The target was a helix-hairpin-helix domain-containing protein from Usitatibacter palustris, possibly a single domain of it, with the sequence: MDETPKELFMRTLKVEPSIAGELEAAGFTCLDEVAYVPQDELLEVANVPEAQLLELRRMARIYLLSAESGDSSGMPDV

The starting binder was a 126-residue nanobody (VHH) with the sequence: QVQLVESGGGLVQAGDSLRLSCAASGRTSSLLAVAWFRQAPGKEREFVAAIYWRTGSTYYADSVRGRFTISKDNAKNTVNLRMNSLKSEDTAIYYCAARRRVRGYSSYDEDAYDYWGQGTQVTVSS

Modelled complex:
Amino acid sequence: MDETPKELFMRTLKVEPSIAGELEAAGFTCLDEVAYVPQDELLEVANVPEAQLLELRRMARIYLLSAESGDSSGMPDV
Amino acid sequence: QVQLVESGGGLVQAGDSLRLSCAASGRTSSLLAVAWFRQAPGKEREFVAAIYWRTGSTYYADSVRGRFTISKDNAKNTVNLRMNSLKSEDTAIYYCAARRRVRGYSSYDEDAYDYWGQGTQVTVSS
Repeated sequence: MDETPKELFMRTLKVEPSIAGELEAAGFTCLDEVAYVPQDELLEVANVPEAQLLELRRMARIYLLSAESGDSSGMPDV
Repeated sequence: QVQLVESGGGLVQAGDSLRLSCAASGRTSSLLAVAWFRQAPGKEREFVAAIYWRTGSTYYADSVRGRFTISKDNAKNTVNLRMNSLKSEDTAIYYCAARRRVRGYSSYDEDAYDYWGQGTQVTVSS
């Protein structure tokens, strides 16, 4: 937990500080939550257009799939 | 509804390992995350580790990073906490907790979690 959620979202989702701040203010702490909370909850984030929130969800899911394939344990090749 | 039952607590010596298990039952398919919290005597309950249900992503408090490992066994619908290199400051009641939504709370905040187990005591003697 060295990186704040706002810092995480700016880095991974490439969003400006204001949007990252709105995600953090809504209680989001990681990409998994952006990716997989119920959609009605995601779309309640204040001051961010719904279309942009859905795009952030897509970006979060893509990022998580990339990170998942970058094996952290029990690799068959190693 | 989700029911959570912890097991595996006990008395161990500093440097020992211990494995806690949290059995989840009920409507578990739509869980967002399961976490372990702990409460030492006279202290507030604090976040220990979390695993996200869909992705398997794991997160740890700084005080336990590198010593504790959270994992999920999909076949048994259980979440495990393997605790290595235990220290006296790890003495606490360990609680399993689950959430479906964020609801304006940080994932480190106990108020973010709707479902709680009864707790299991871990005591680390010096």

The site combined the target's acidic Asp32, Glu33, Asp40 and Glu41 with a loop from Gly27 to Cys30 and a less polar patch formed by Tyr36, Val37 and Pro38. The nanobody engaged it mainly through its complementarity-determining regions (CDRs). Residues are numbered sequentially along each chain, not by an antibody scheme. All structures and changes in binding were predicted computationally, and none was measured in the laboratory. Each variant was made from, and compared with, the best design so far, termed the reference.

The CDR2 mutation S57V was predicted to be highly detrimental to binding relative to the starting design. Ser57 had formed a hydrogen bond with the target's Asp32, and with valine the complex could not be modelled reliably. Valine replaces a hydroxyl with a branched, nonpolar group, so either the missing bond or the added bulk beside a carboxylate may have been responsible.

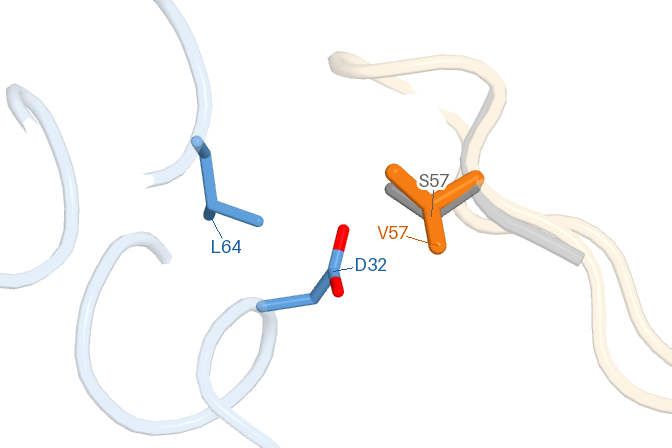
S57V with target residues Asp32 and Leu64, showing the old side chain in gray, the new one in orange and the target's residues in blue. These views use one predicted model apiece and draw its polar contacts as dashes; the discussion ignores those that don't recur across predictions.

When G104D/Y105W/S107G was introduced into CDR3, predicted affinity fell sharply. The backbone of Gly104 had been hydrogen-bonded to that of the target's Ala26, and Ser107 to the target's Thr29, whereas Tyr105 had only grazed the site. No dependable binding mode emerged. Restricting the flexible glycine and removing the serine hydroxyl were both plausible causes.

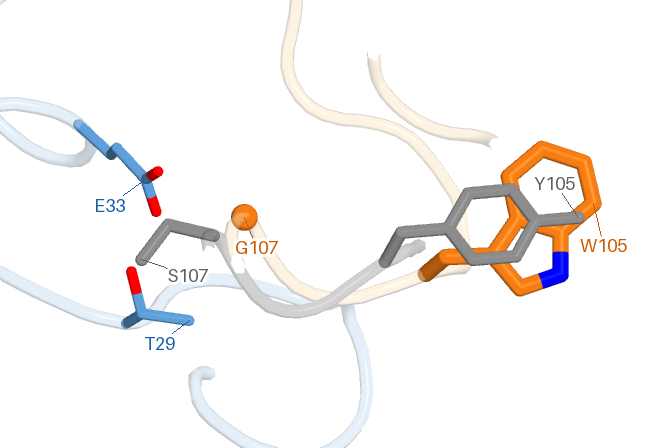
S107G and Y105W with target residues Thr29 and Glu33.

For R103G, the computed verdict was strongly unfavorable. Glycine retained the backbone hydrogen bond to the target's Glu41, and the binder's Arg101 gained a salt bridge to that glutamate, but its Gly104 lost the bond to the target's Ala26. Consecutive glycines may have left CDR3 too flexible to hold its shape.

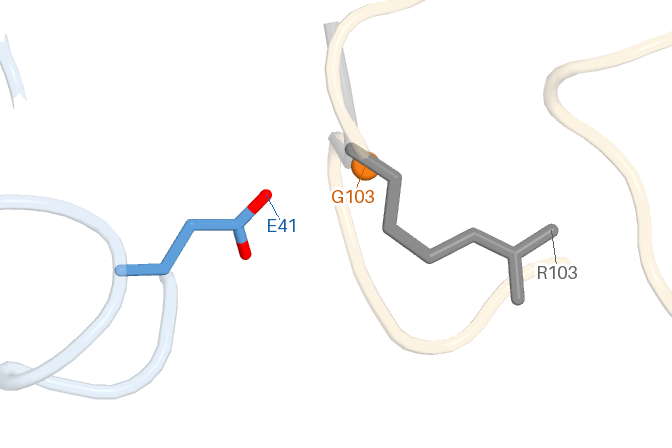
R103G with the target's Glu41.

The sequence containing S57A/R101L/Y108F was predicted to bind far more loosely. In the reference, Ser57 had bonded to the target's Asp32, Arg101 had paired with its Asp40 while lying against Pro38 and Glu41, and Tyr108 had rested on its Met1. The variant could not be placed with confidence. Each mutation removed a polar group, probably a poor exchange at so acidic a site.

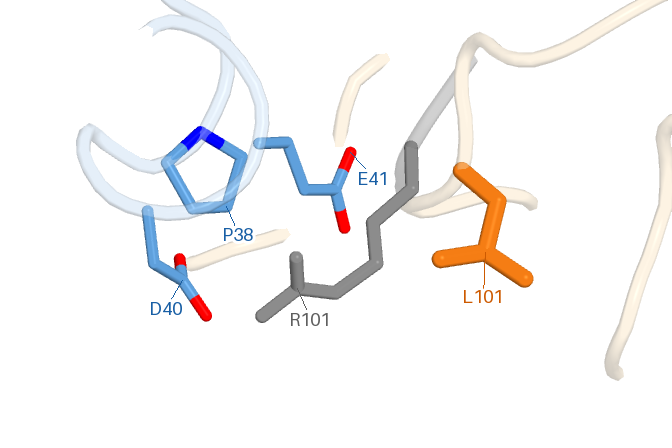
R101L with target residues Pro38, Asp40 and Glu41.

With Y52K/V102T/Y105W, the nanobody ranked far below the reference in predicted binding. Tyr52 had covered the target's Cys30, Asp32 and Glu33, hydrogen-bonding to the last, and Val102 had fitted against its Gly27, Phe28 and Glu33. The new contacts were uncertain, but a lysine offered to the acidic surface was apparently not enough to offset the other changes, including the loss of the Tyr52 ring.

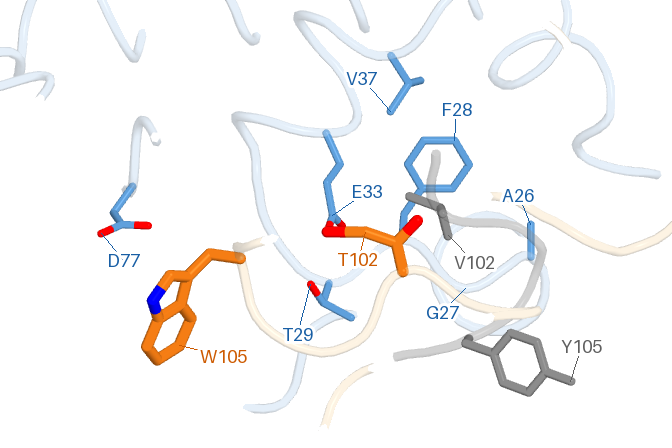
V102T and Y105W with target residues including Gly27, Phe28 and Glu33.

T55R/R101Y/Y108W was likely detrimental to binding, and the nanobody adopted a different pose. Thr55 had contacted the target's Asp32 and Tyr36, whereas Arg55 met its Ala26, Gly27 and Phe28 and formed a salt bridge with its Glu44. Position 101 moved from the target's Asp40 region to Asp2, and position 108 from its Met1 to Asp32 and Tyr36. These new contacts thus came at the expense of the original arrangement.

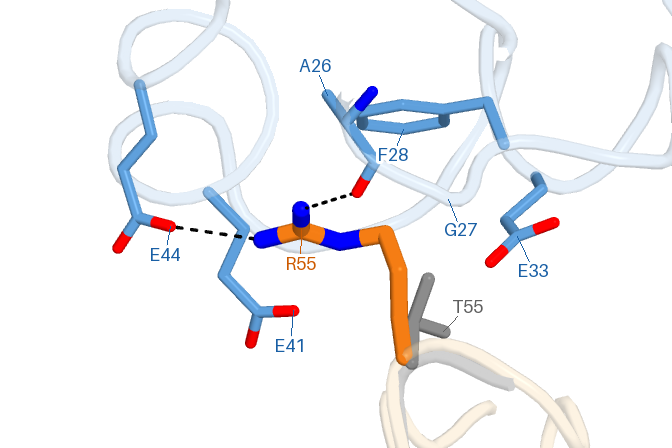
T55R, with the old binder laid onto the new pose, among target residues including Ala26, Phe28 and Glu44.

When Y59G was placed in CDR2, modelled affinity dropped steeply. Tyr59 had leaned on the target's Cys30 and hydrogen-bonded to its Asp32. Glycine has no side chain for either role, and the absence of a well-defined complex suggested that this tyrosine helped anchor CDR2.

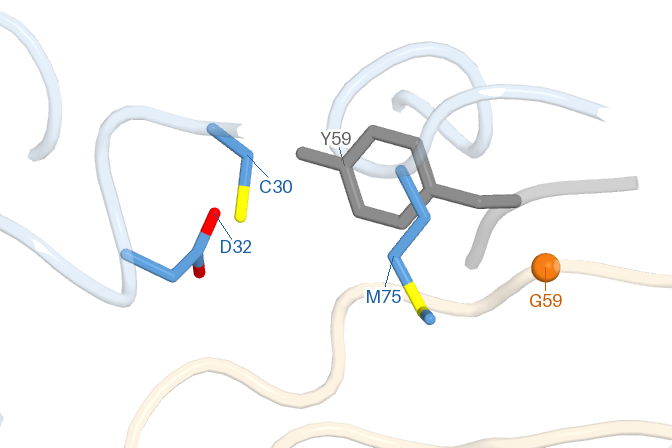
Y59G with target residues Cys30, Asp32 and Met75.

The prediction for V102P/Y105R/S106G was very unfavorable. Tyr105 and Ser106 had been marginal to the interface, but Val102 had supplied both packing and a backbone hydrogen bond to the target's Glu41. Proline, which lacks an amide hydrogen, was the natural suspect, although this variant gave no reliable structure in which to check.

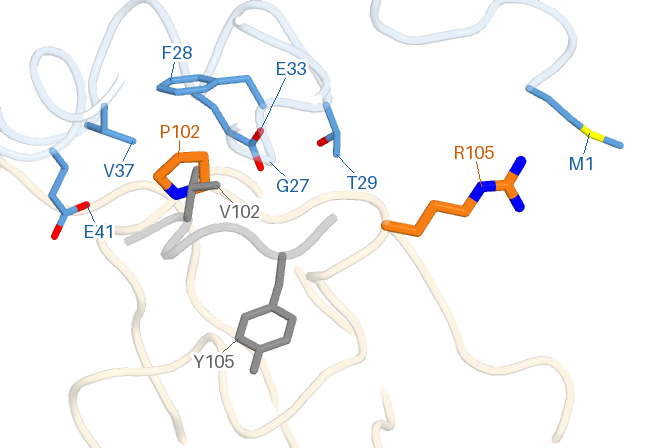
V102P and Y105R with target residues including Phe28, Glu33 and Glu41.

The sequence containing R54M/R100W/S107K was predicted to bind more tightly. Met54 lay against the target's Tyr36 as arginine had, and Lys107 preserved the hydrogen bond to its Thr29. Trp100 settled against the target's Pro38, which Arg100 had scarcely reached. Better nonpolar packing and a lysine near an acidic surface could each have helped, but their contributions were not separated. This variant became the reference, and all three mutations were carried forward.

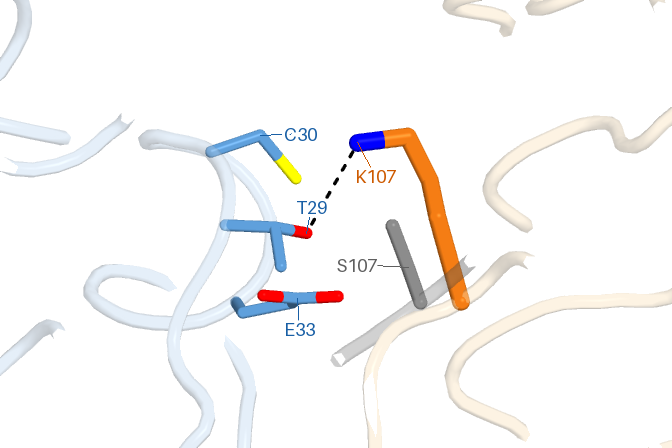
S107K with target residues Thr29, Cys30 and Glu33.

With L32F in CDR1, predicted binding ranked far below that of the new reference. Leu32 had nestled against the target's Glu33, Tyr36 and Val37. Phenylalanine lost the Tyr36 contact, and the binder's Arg101 lost both its packing against the target's Pro38 and its salt bridge to Asp40. The larger, rigid ring probably fitted poorly enough to disturb CDR3 as well.

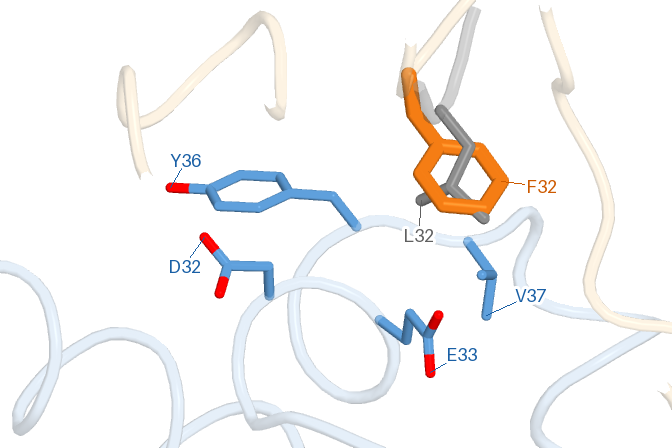
L32F with target residues Asp32, Glu33, Tyr36 and Val37.

Relative to the reference, L32I/S57Q/K107L was expected to be severely detrimental. It altered the branching of Leu32, lengthened the side chain facing the target's Asp32 and removed the polar group at the position bonded to its Thr29. Without a trustworthy model of the complex, the loss could not be traced to any one change.

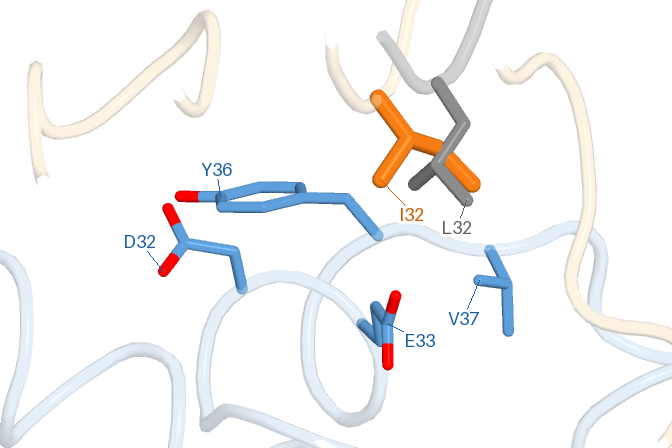
L32I with target residues Asp32, Glu33, Tyr36 and Val37.

When Y105Q was introduced, predicted affinity held roughly steady. Tyrosine and glutamine alike only brushed the target's Gly27, suggesting that the ring contributed little at this peripheral position. The mutation was not retained.

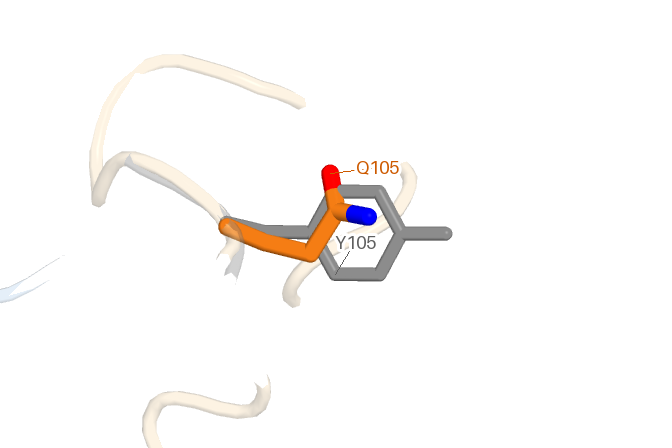
Y105Q, with no target residue close enough to be drawn.

For V102P alone, the computed verdict was strongly unfavorable. Proline still met the target's Gly27 and Phe28, but exchanged Glu33 for Val37 and lost the backbone bond to Glu41. The binder's Leu32 also parted from the target's Tyr36, and Arg101 from Pro38 and Asp40. Proline was therefore sufficient for a large predicted loss, plausibly because it both removed a backbone donor and constrained the loop.

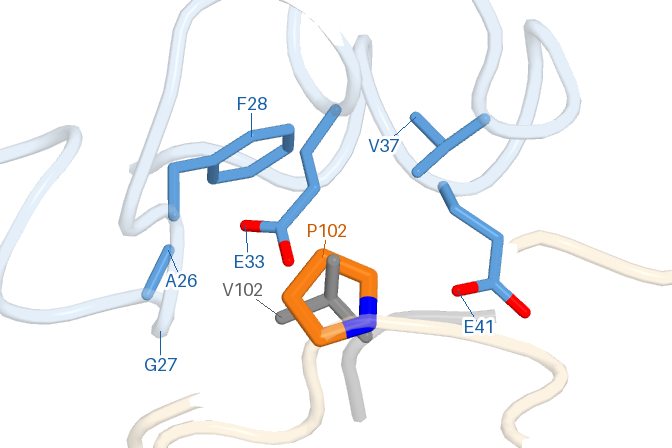
V102P with target residues including Gly27, Phe28, Val37 and Glu41.

The sequence containing Y59N/V102L/K107Y was modelled as binding more loosely. Asn59 made no persistent contact in place of the tyrosine's, and Tyr107 merely skimmed the target's Thr29. Leu102 kept the backbone bond to the target's Glu41 and reached its Val37, but left Gly27. Elsewhere in the binder, the Arg101 salt bridge to Asp40 and the Gly104 bond to Ala26 disappeared. Any benefit from leucine's packing was apparently outweighed.

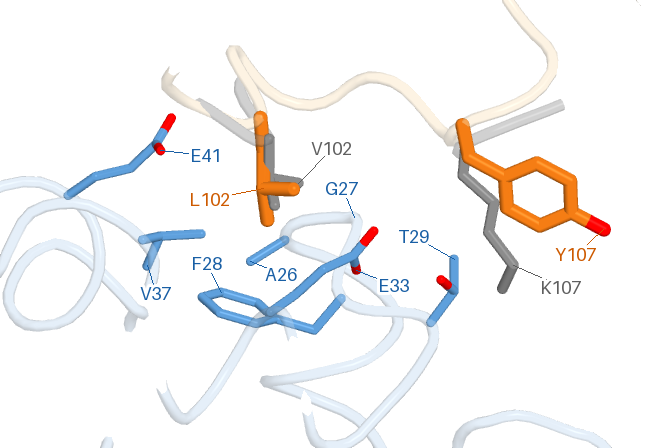
V102L and K107Y with target residues including Phe28, Thr29, Val37 and Glu41.

With S57V/K107I/A112G, the design ranked far below the reference as a predicted binder. Ala112 had made no consistent contact, but Ser57 and Lys107 had hydrogen-bonded to the target's Asp32 and Thr29, respectively, and both became nonpolar. No credible complex resulted. Given its earlier effect alone, S57V may have been enough to explain this.

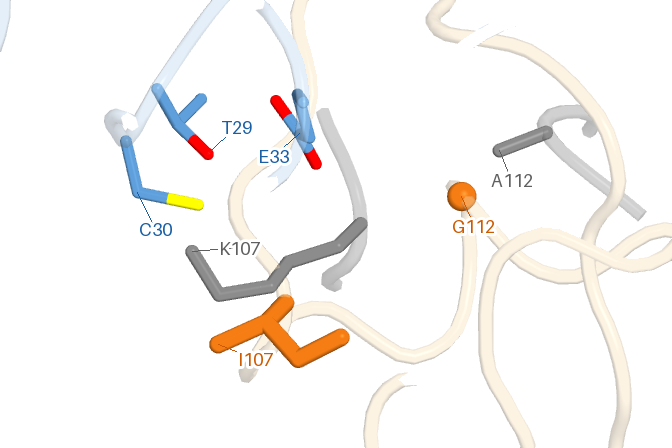
K107I and A112G with target residues Thr29, Cys30 and Glu33.

When S57G/R99P/Y105D was introduced, expected affinity fell greatly, and the binding mode was left unresolved. The mutations removed the hydroxyl directed at the target's Asp32 and the arginine that formed a salt bridge with its Glu33, while adding a negative charge. Each could reasonably have weakened the match to an acidic site.

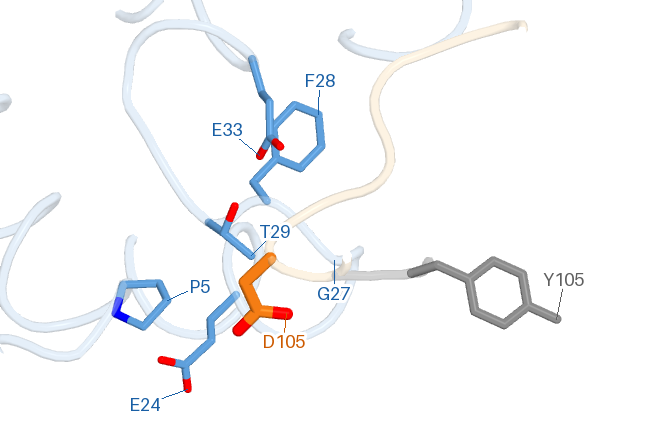
Y105D, with the variant laid onto the earlier design's pose, among target residues including Glu24, Gly27 and Thr29.

The CDR1 mutation V34M was likely beneficial for binding relative to the reference, and it was retained. Neither valine nor methionine made a lasting contact with the target, so the contacts did not explain the gain. Altered packing beneath the binding loops was one untested possibility.

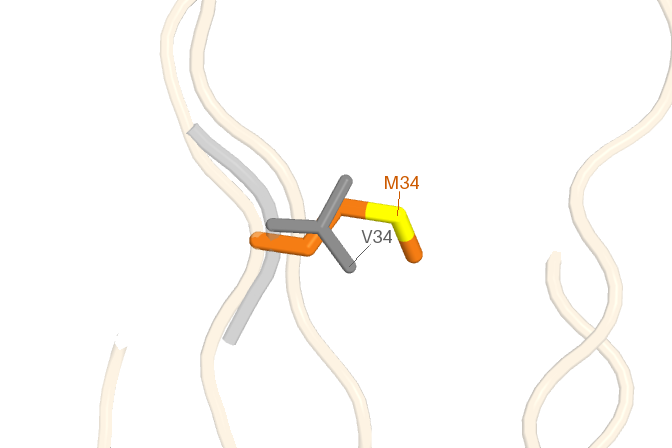
V34M, with no target residue near enough to be shown.

The best design overall was V34M/R54M/R100W/S107K, which had a confidently modelled interface and was predicted to bind far better than the starting nanobody. Its sequence was: QVQLVESGGGLVQAGDSLRLSCAASGRTSSLLAMAWFRQAPGKEREFVAAIYWMTGSTYYADSVRGRFTISKDNAKNTVNLRMNSLKSEDTAIYYCAARWRVRGYSKYDEDAYDYWGQGTQVTVSS

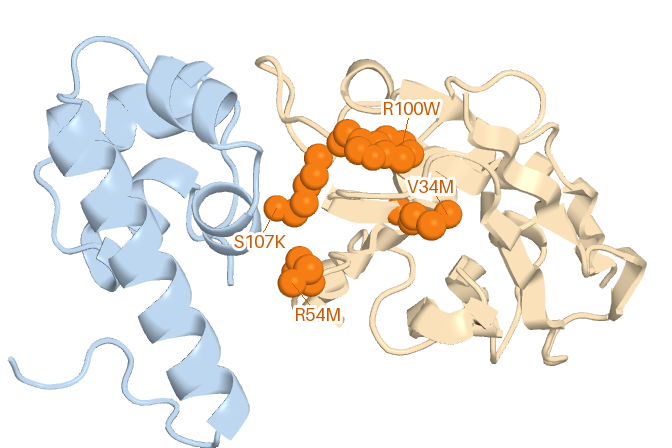
The whole final complex, with the target in pale blue, the binder in pale orange and the side chains that differ from the start as orange spheres.

Taken together, the predictions favored a binder that met the target's carboxylates with well-placed hydrogen-bond donors and positive charges. In CDR2, Thr55, Ser57 and Tyr59 bonded to the target's Asp32 and Tyr52 to its Glu33, with single mutations supporting a small polar residue at 57 and tyrosine at 59. In CDR3, Arg99 and Arg101 paired with the target's Glu33 and Asp40, the backbone from Val102 to Gly104 engaged its Glu41 and Ala26, and serine or lysine at 107 reached its Thr29. Moderately sized aliphatic side chains, Leu32 and Val102, supplied close packing. Gains came from changes that preserved this network: methionine at 34, and Met54, Trp100 and Lys107 as a group, although Trp100 was not among the final design's main contacts. The predictions disfavored phenylalanine at binder position 32, proline at 102, glycine at 59 or 103, and, more generally, the removal of polar groups facing the acidic residues.